The binder covered a stretch near the C-terminus of its target, made up of short strand segments and a loop rich in serine and glycine. The target was a putative auto-transporter adhesin head GIN domain-containing protein from Cytophagales, possibly a single domain of it, and the binder was a nanobody (VHH). All structures and outcomes described here were computed, and remain plausible predictions untested by measurement.

Target sequence: MKTSVSGSGKVMAADLVTEKCEVRISGSGDVEVNVQEELTSKISGSGDIRYKGEPKRVNNHSSGSGSVRKM

Starting nanobody: EVQLVESGGGLVQPGGSLRLSCAASGRTSSIYQMGWFRQAPGQEREFVALIQIDTGYADYSDSAKGRFTISRDNAKNTVYLQMNSLKPEDTGVYFCAAIIRGYGRYSYWGQGTQVTVSS

Residues were numbered sequentially along each chain, without an antibody numbering scheme. Every swap was made in the binder, on the best design so far, called the reference.

Round 1 introduced p.Tyr32Met in CDR1, where the tyrosine only grazed target Val58. The thing to know about this swap was that it left the predicted interaction about the same. Met32 made no steady contact, while binder Gln52 gained hydrogen bonds to target Asn59 and the Val58 backbone. The ring had probably contributed little, and the starting design remained the reference.

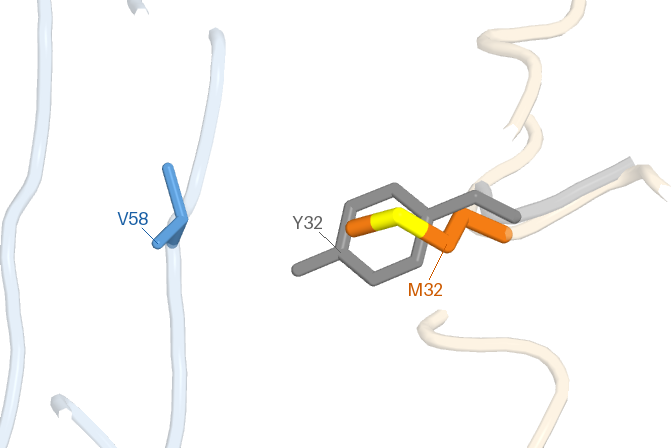
The p.Tyr32Met swap near target Val58, with the old side chain in gray, the new one in orange and target residues in blue. These views use one predicted model apiece and draw its polar contacts as dashes; the discussion ignores those that don't recur across predictions.

Round 2 tested p.Tyr57Asp in CDR2, where the tyrosine hydrogen-bonded to target Glu38 and rested against Arg57. The swap appeared beneficial to predicted binding and became the reference. Binder Asp57 still lay against target Arg57 and formed a salt bridge with it, while binder Gln52 bonded to Asn59 and the Val58 backbone. A carboxylate suits an arginine neighbor, but these contacts did not establish the cause of the gain, and the Gln52 bonds had already appeared once without benefit.

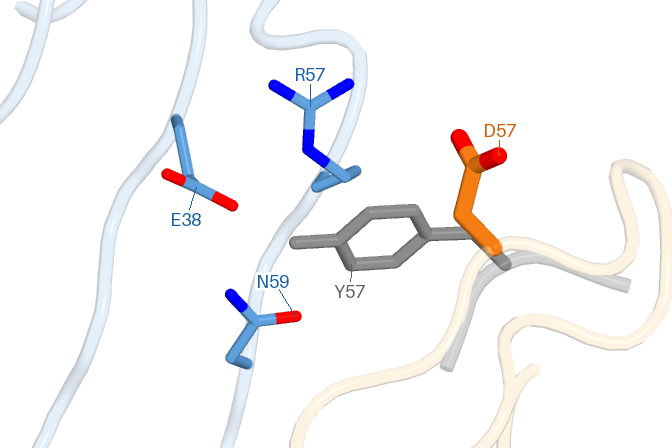
The p.Tyr57Asp swap with target Glu38, Arg57 and Asn59.

Round 3 replaced that salt-bridging aspartate through p.Asp57Phe. Given this swap, the binder was expected to bind about as well as before, and Asp57 was kept. The phenylalanine leaned on target Arg57, and binder Gln52 traded its two hydrogen bonds for one to the Lys56 backbone. The salt bridge thus seemed optional. Both residues that outperformed tyrosine touched Arg57 without bonding to Glu38, which suggested that this bond had been of little use.

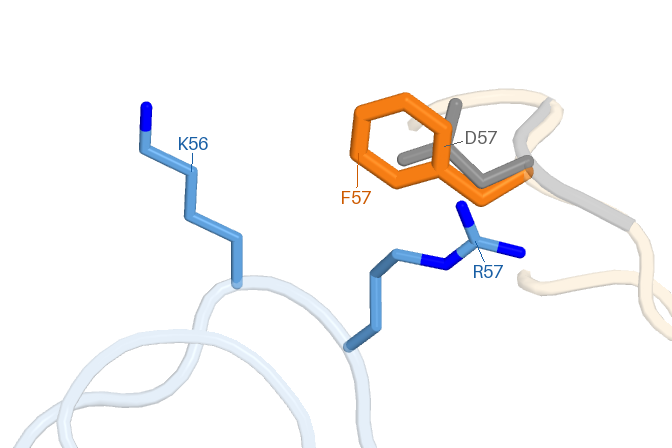
The p.Asp57Phe swap with target Lys56 and Arg57.

Round 4 combined p.Leu50Arg, p.Asp57Glu and p.Tyr106Phe. In CDR2, Leu50 lay against target Asn59 and Asn60, and Asp57 paired with Arg57; in CDR3, Tyr106 rested on Asn60 and hydrogen-bonded to its backbone. Together the swaps greatly weakened the predicted interaction and were discarded. No reliable binding arrangement emerged. The added charge at position 50 or the missing hydroxyl at 106 could have mattered, but no swap could be singled out.

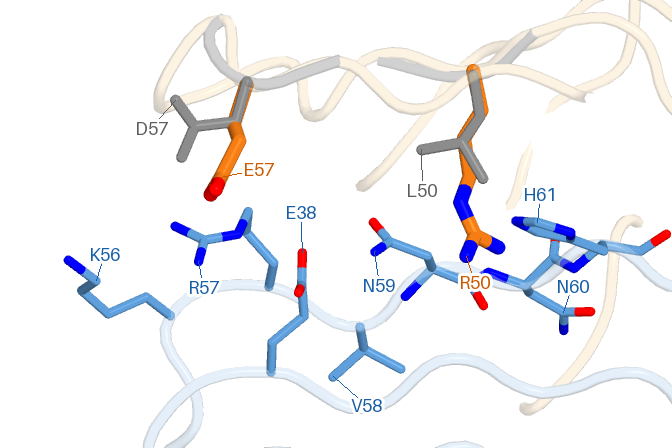
The p.Leu50Arg and p.Asp57Glu swaps laid onto the reference pose, with target Glu38 and Lys56 through His61.

Round 5 made p.Tyr106Ile alone, replacing the residue that both covered target Asn60 and bonded to its backbone. The swap appeared severely detrimental to modelled binding and was dropped. The variant could not be placed on the target with confidence. Isoleucine has neither a flat ring nor a hydroxyl, so it presumably could perform neither of the tyrosine's roles.

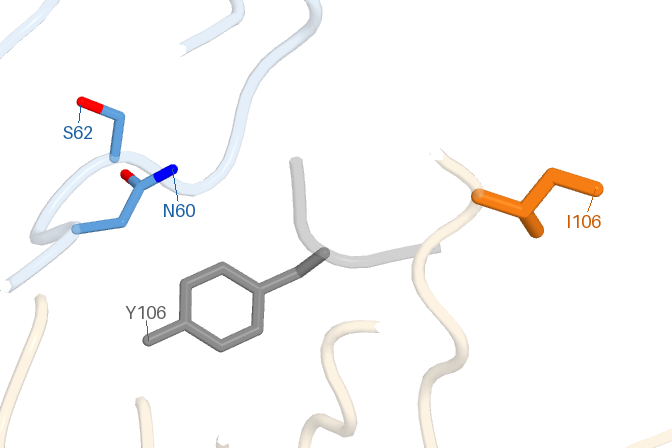
The p.Tyr106Ile swap laid onto the reference pose, with target Asn60 and Ser62.

Round 6 examined p.Leu50Gln, at the leucine lying against target Asn59 and Asn60. With this swap, the binder was predicted to bind far worse, so Leu50 stayed. Its position on the target became uncertain. Although glutamine might seem a natural partner for two asparagines, the site probably needed a compact nonpolar side chain, since an enclosed amide is costly unless its hydrogen bonds are satisfied.

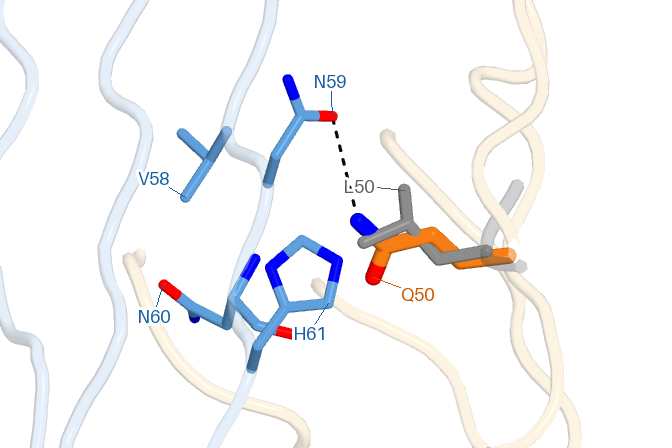
The p.Leu50Gln swap with target Val58, Asn59, Asn60 and His61.

Round 7 brought together p.Gln33Arg, p.Asp54Arg and p.Asp57Tyr. Gln33 in CDR1 hydrogen-bonded to the backbone of target Val58 and Asn60, Asp54 in CDR2 had no steady contact, and Asp57 paired with Arg57. The combination sharply weakened the computed interaction and was rejected. It yielded no dependable pose. Adding two positive charges and removing two negative ones may have been unfavorable near target Arg57, though the individual effects were not separable.

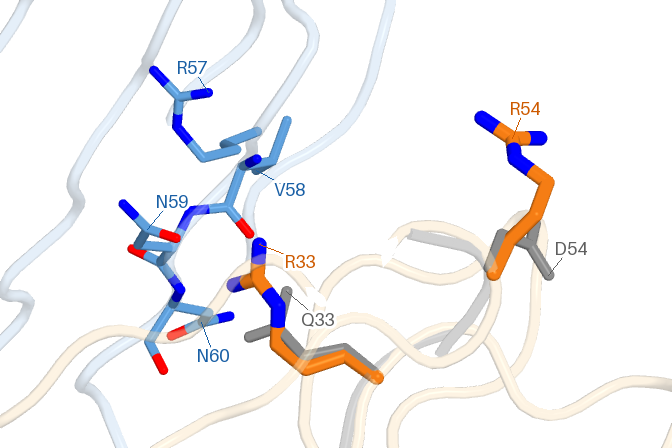
The p.Gln33Arg and p.Asp54Arg swaps laid onto the reference pose, with target Arg57 through Asn60.

Round 8 applied p.Gln52Asn in CDR2, where the glutamine hydrogen-bonded to target Asn59 and the Val58 backbone. The swap appeared detrimental to predicted binding and was not kept. Asn52 had no steady contact, and binder Leu50 lost its hold on Asn60. Asparagine carries the same amide on a side chain one carbon shorter, so the likely problem was reach.

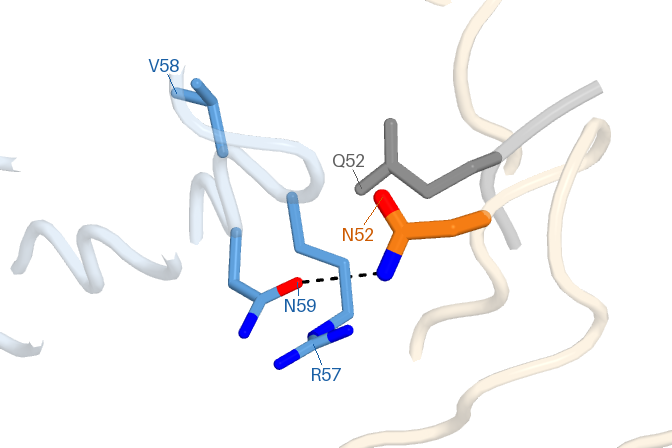
The p.Gln52Asn swap with target Arg57, Val58 and Asn59.

Round 9 comprised p.Tyr32Val, p.Gln52Ser and p.Gly104Met. Tyr32 brushed target Val58, Gln52 bonded to Val58 and Asn59, and Gly104 in CDR3 used its backbone to hydrogen-bond to Asn60 and to the Val68 backbone. Given all three, the binder was expected to bind much worse, and the reference stood. No trustworthy complex was obtained. Serine may have been too short, or methionine too bulky, but the round could not distinguish these explanations.

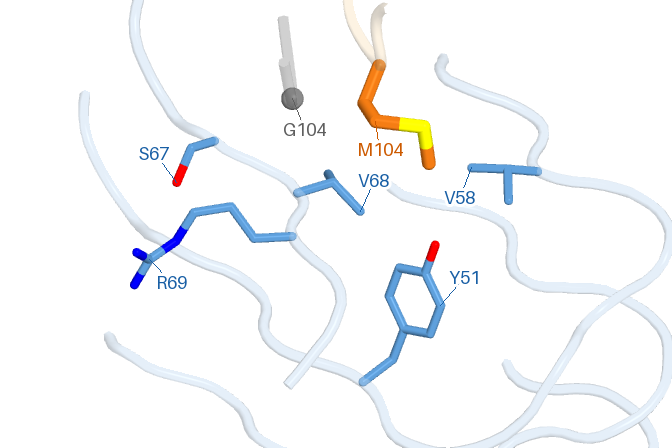
The p.Gly104Met swap with target Tyr51, Val58, Ser67, Val68 and Arg69.

Round 10 tested p.Arg105Tyr in CDR3, where the arginine rested on Ser65 in the target's loop. The point to note was that it weakened the predicted interaction, and Arg105 was retained. The tyrosine skimmed Asn60, Gly64, Ser65, Gly66 and Arg69 without settling on any. A long, flexible side chain probably followed this loop better than a rigid ring.

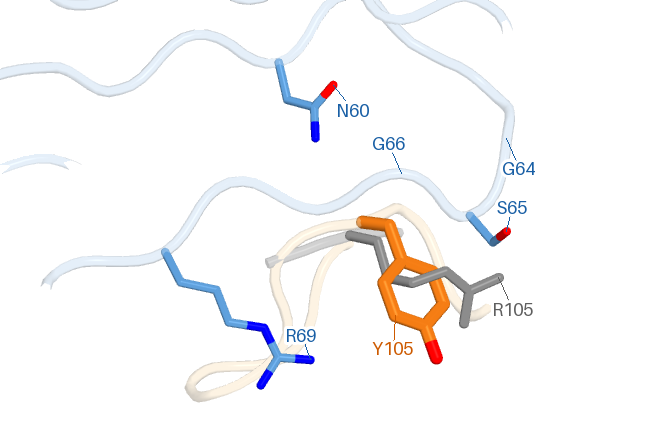
The p.Arg105Tyr swap with target Asn60, Gly64, Ser65, Gly66 and Arg69.

Round 11 introduced p.Gly104Asn, at the glycine whose backbone bonded to target Asn60 and Val68. The swap appeared highly detrimental to computed binding and was set aside. The model found no convincing placement for the variant. Glycine permits close backbone approach and unusual backbone angles, and adding a side chain plausibly interfered with one or both.

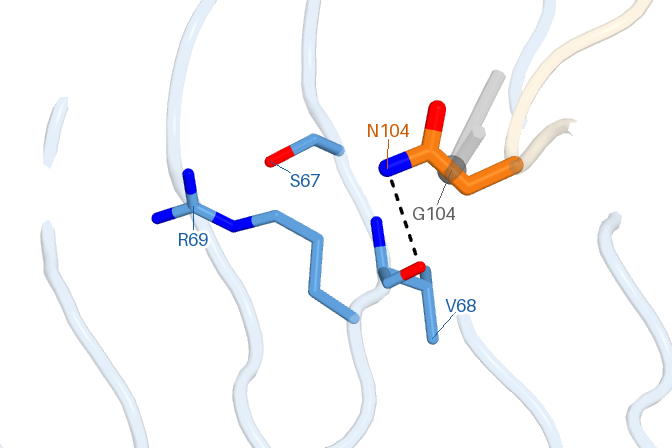
The p.Gly104Asn swap with target Ser67, Val68 and Arg69.

Round 12 made p.Gln52His, at the glutamine bonded to target Asn59 and the Val58 backbone. With this swap, the binder was predicted to bind better, and the variant became the reference. His52 kept a hydrogen bond to Asn59 and lay against Arg57, while binder Tyr32 now bonded to the Val58 backbone. The imidazole apparently supplied both the polar reach that asparagine lacked and a flat face for the arginine.

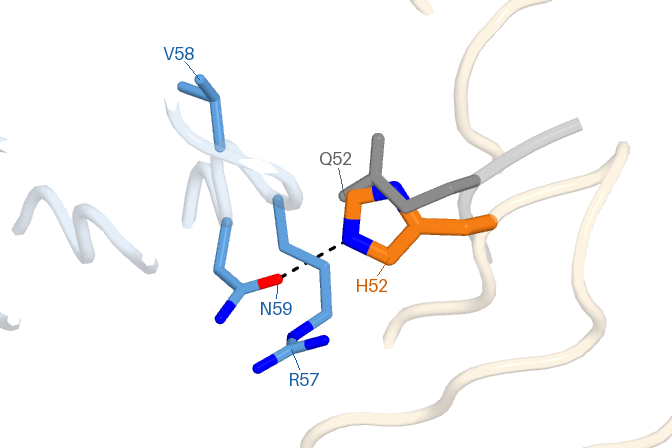
The p.Gln52His swap with target Arg57, Val58 and Asn59.

Round 13 tested p.Gln33Arg by itself, replacing the glutamine bonded to the backbone of target Val58 and Asn60. This swap greatly weakened the modelled interaction and was not adopted. No well-defined pose remained. A glutamine amide can both donate and accept hydrogen bonds along an exposed backbone, whereas the longer arginine side chain only donates. That mismatch may also have been enough to account for round 7.

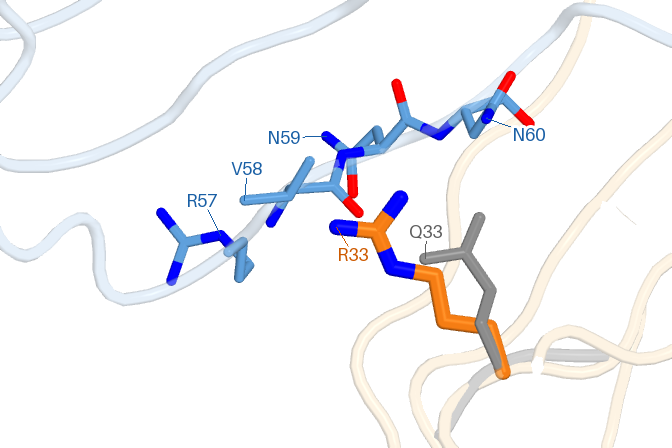
The p.Gln33Arg swap laid onto the reference pose, with target Arg57 through Asn60.

Round 14 examined p.Arg105His; in the current reference, the arginine both rested on target Ser65 and hydrogen-bonded to its backbone. The swap appeared detrimental to predicted binding, so the arginine stayed. His105 made only glancing contact with Asn60, Gly64 and Gly66, and none with Ser65. As with tyrosine, a ring seemed a poor substitute for arginine's reach and flexibility.

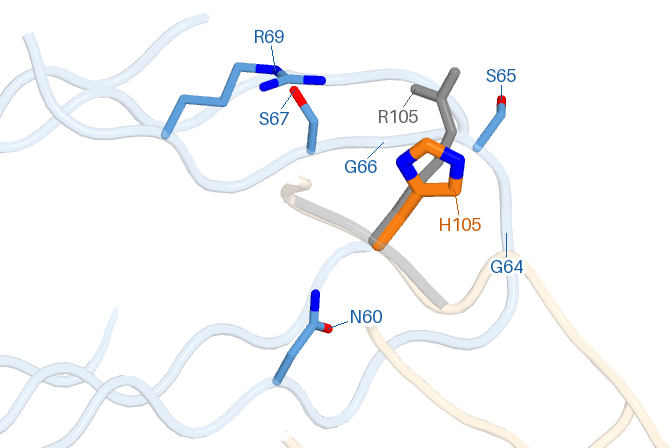
The p.Arg105His swap with target Asn60, Gly64 through Ser67, and Arg69.

Round 15 applied p.Tyr106Leu to the tyrosine that lay on target Asn60 and bonded to its backbone. Given this swap, the binder was expected to bind far worse, and the reference was unchanged. The complex could not be modelled reliably. Leucine and isoleucine had fared alike, suggesting that nonpolar bulk was insufficient and that the ring, the hydroxyl or both were needed.

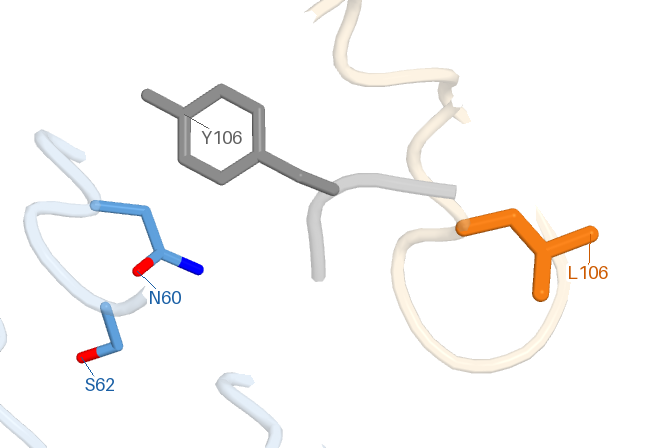
The p.Tyr106Leu swap laid onto the reference pose, with target Asn60 and Ser62.

Round 16 combined p.Leu50Tyr, p.Gly104Ser and p.Tyr106Glu. All three original residues touched target Asn60, with Leu50 also meeting Asn59 and Gly104 bonding to Val68. The set severely weakened the predicted interaction and was discarded. The binder's placement was left unresolved. Each position had already proved sensitive to a different single swap, so any of the three could have been responsible.

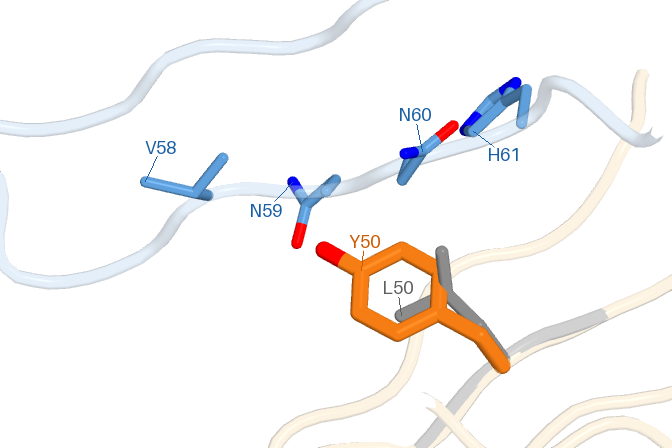
The p.Leu50Tyr swap laid onto the reference pose, with target Val58 through His61.

Round 17 grouped p.Tyr32Met, p.Asp54Asn and p.Tyr103Asp. Tyr32 hydrogen-bonded to the backbone of target Val58, whereas Asp54 and the CDR3 residue Tyr103 had no steady contact. The combination appeared beneficial to predicted binding and became the reference. Met32 and Asn54 made no lasting contact, Asp103 lightly touched target Arg69, and the backbone of binder Gly102 gained a hydrogen bond to that arginine. A negative charge near Arg69 may have helped draw the loop in, but none of the swaps was isolated in this background, so the gain belonged to the set.

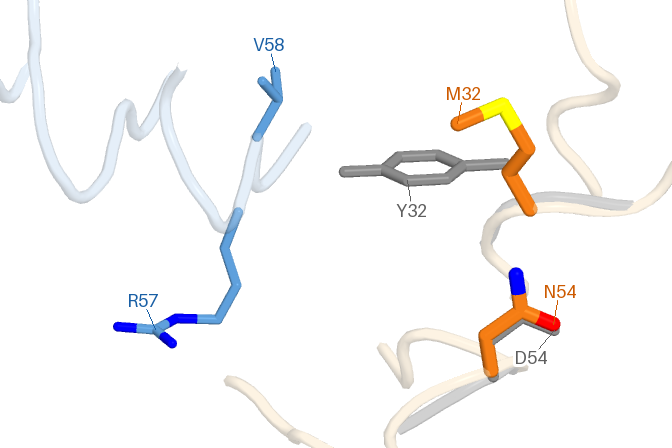
The p.Tyr32Met and p.Asp54Asn swaps with target Arg57 and Val58.

The round 17 design was the best overall, carrying p.Tyr32Met, p.Gln52His, p.Asp54Asn, p.Tyr57Asp and p.Tyr103Asp. It was predicted to bind far better than the starting nanobody, although confidence in its modelled interface was only moderate.

Final nanobody: EVQLVESGGGLVQPGGSLRLSCAASGRTSSIMQMGWFRQAPGQEREFVALIHINTGDADYSDSAKGRFTISRDNAKNTVYLQMNSLKPEDTGVYFCAAIIRGDGRYSYWGQGTQVTVSS

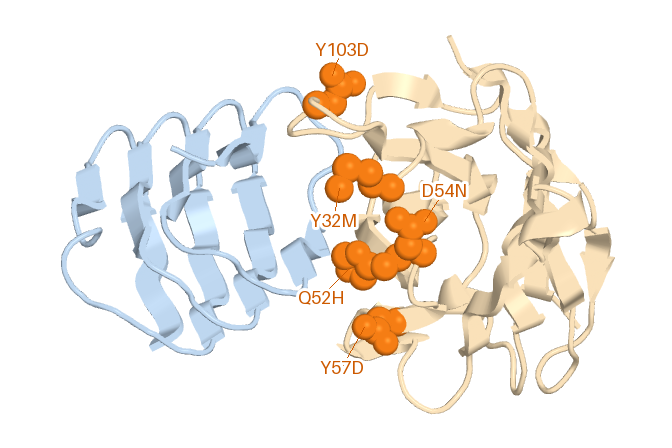
The whole final complex, with the target in pale blue, the binder in pale orange and side chains that differ from the start as orange spheres.

Overall, the predictions favored preserving a core around target Asn60 and the nearby backbone. On the binder, this meant a glutamine at 33 to bond to the strand, a compact nonpolar leucine at 50, a glycine at 104 for backbone pairing with Val68, and a tyrosine at 106 to cover and bond to Asn60. A flexible arginine at 105 was preferred against Ser65. Binder Phe37, Arg45, Phe47 and Trp109 covered target His61 through Ser63, while Asp59 bonded to His61 and Ile99 met Asn60, but none of these was varied.

The predicted gains came around that core. Target Arg57 and Asn59 were best served by histidine at binder position 52, and Arg57 by aspartate or, about equally, phenylalanine at 57. Aspartate at 103 near target Arg69 was supported only as part of a combination. The predictions argued against arginine at 33, glutamine at 50, the shorter asparagine at 52, a side chain at 104, rings at 105 and aliphatic replacements at 106.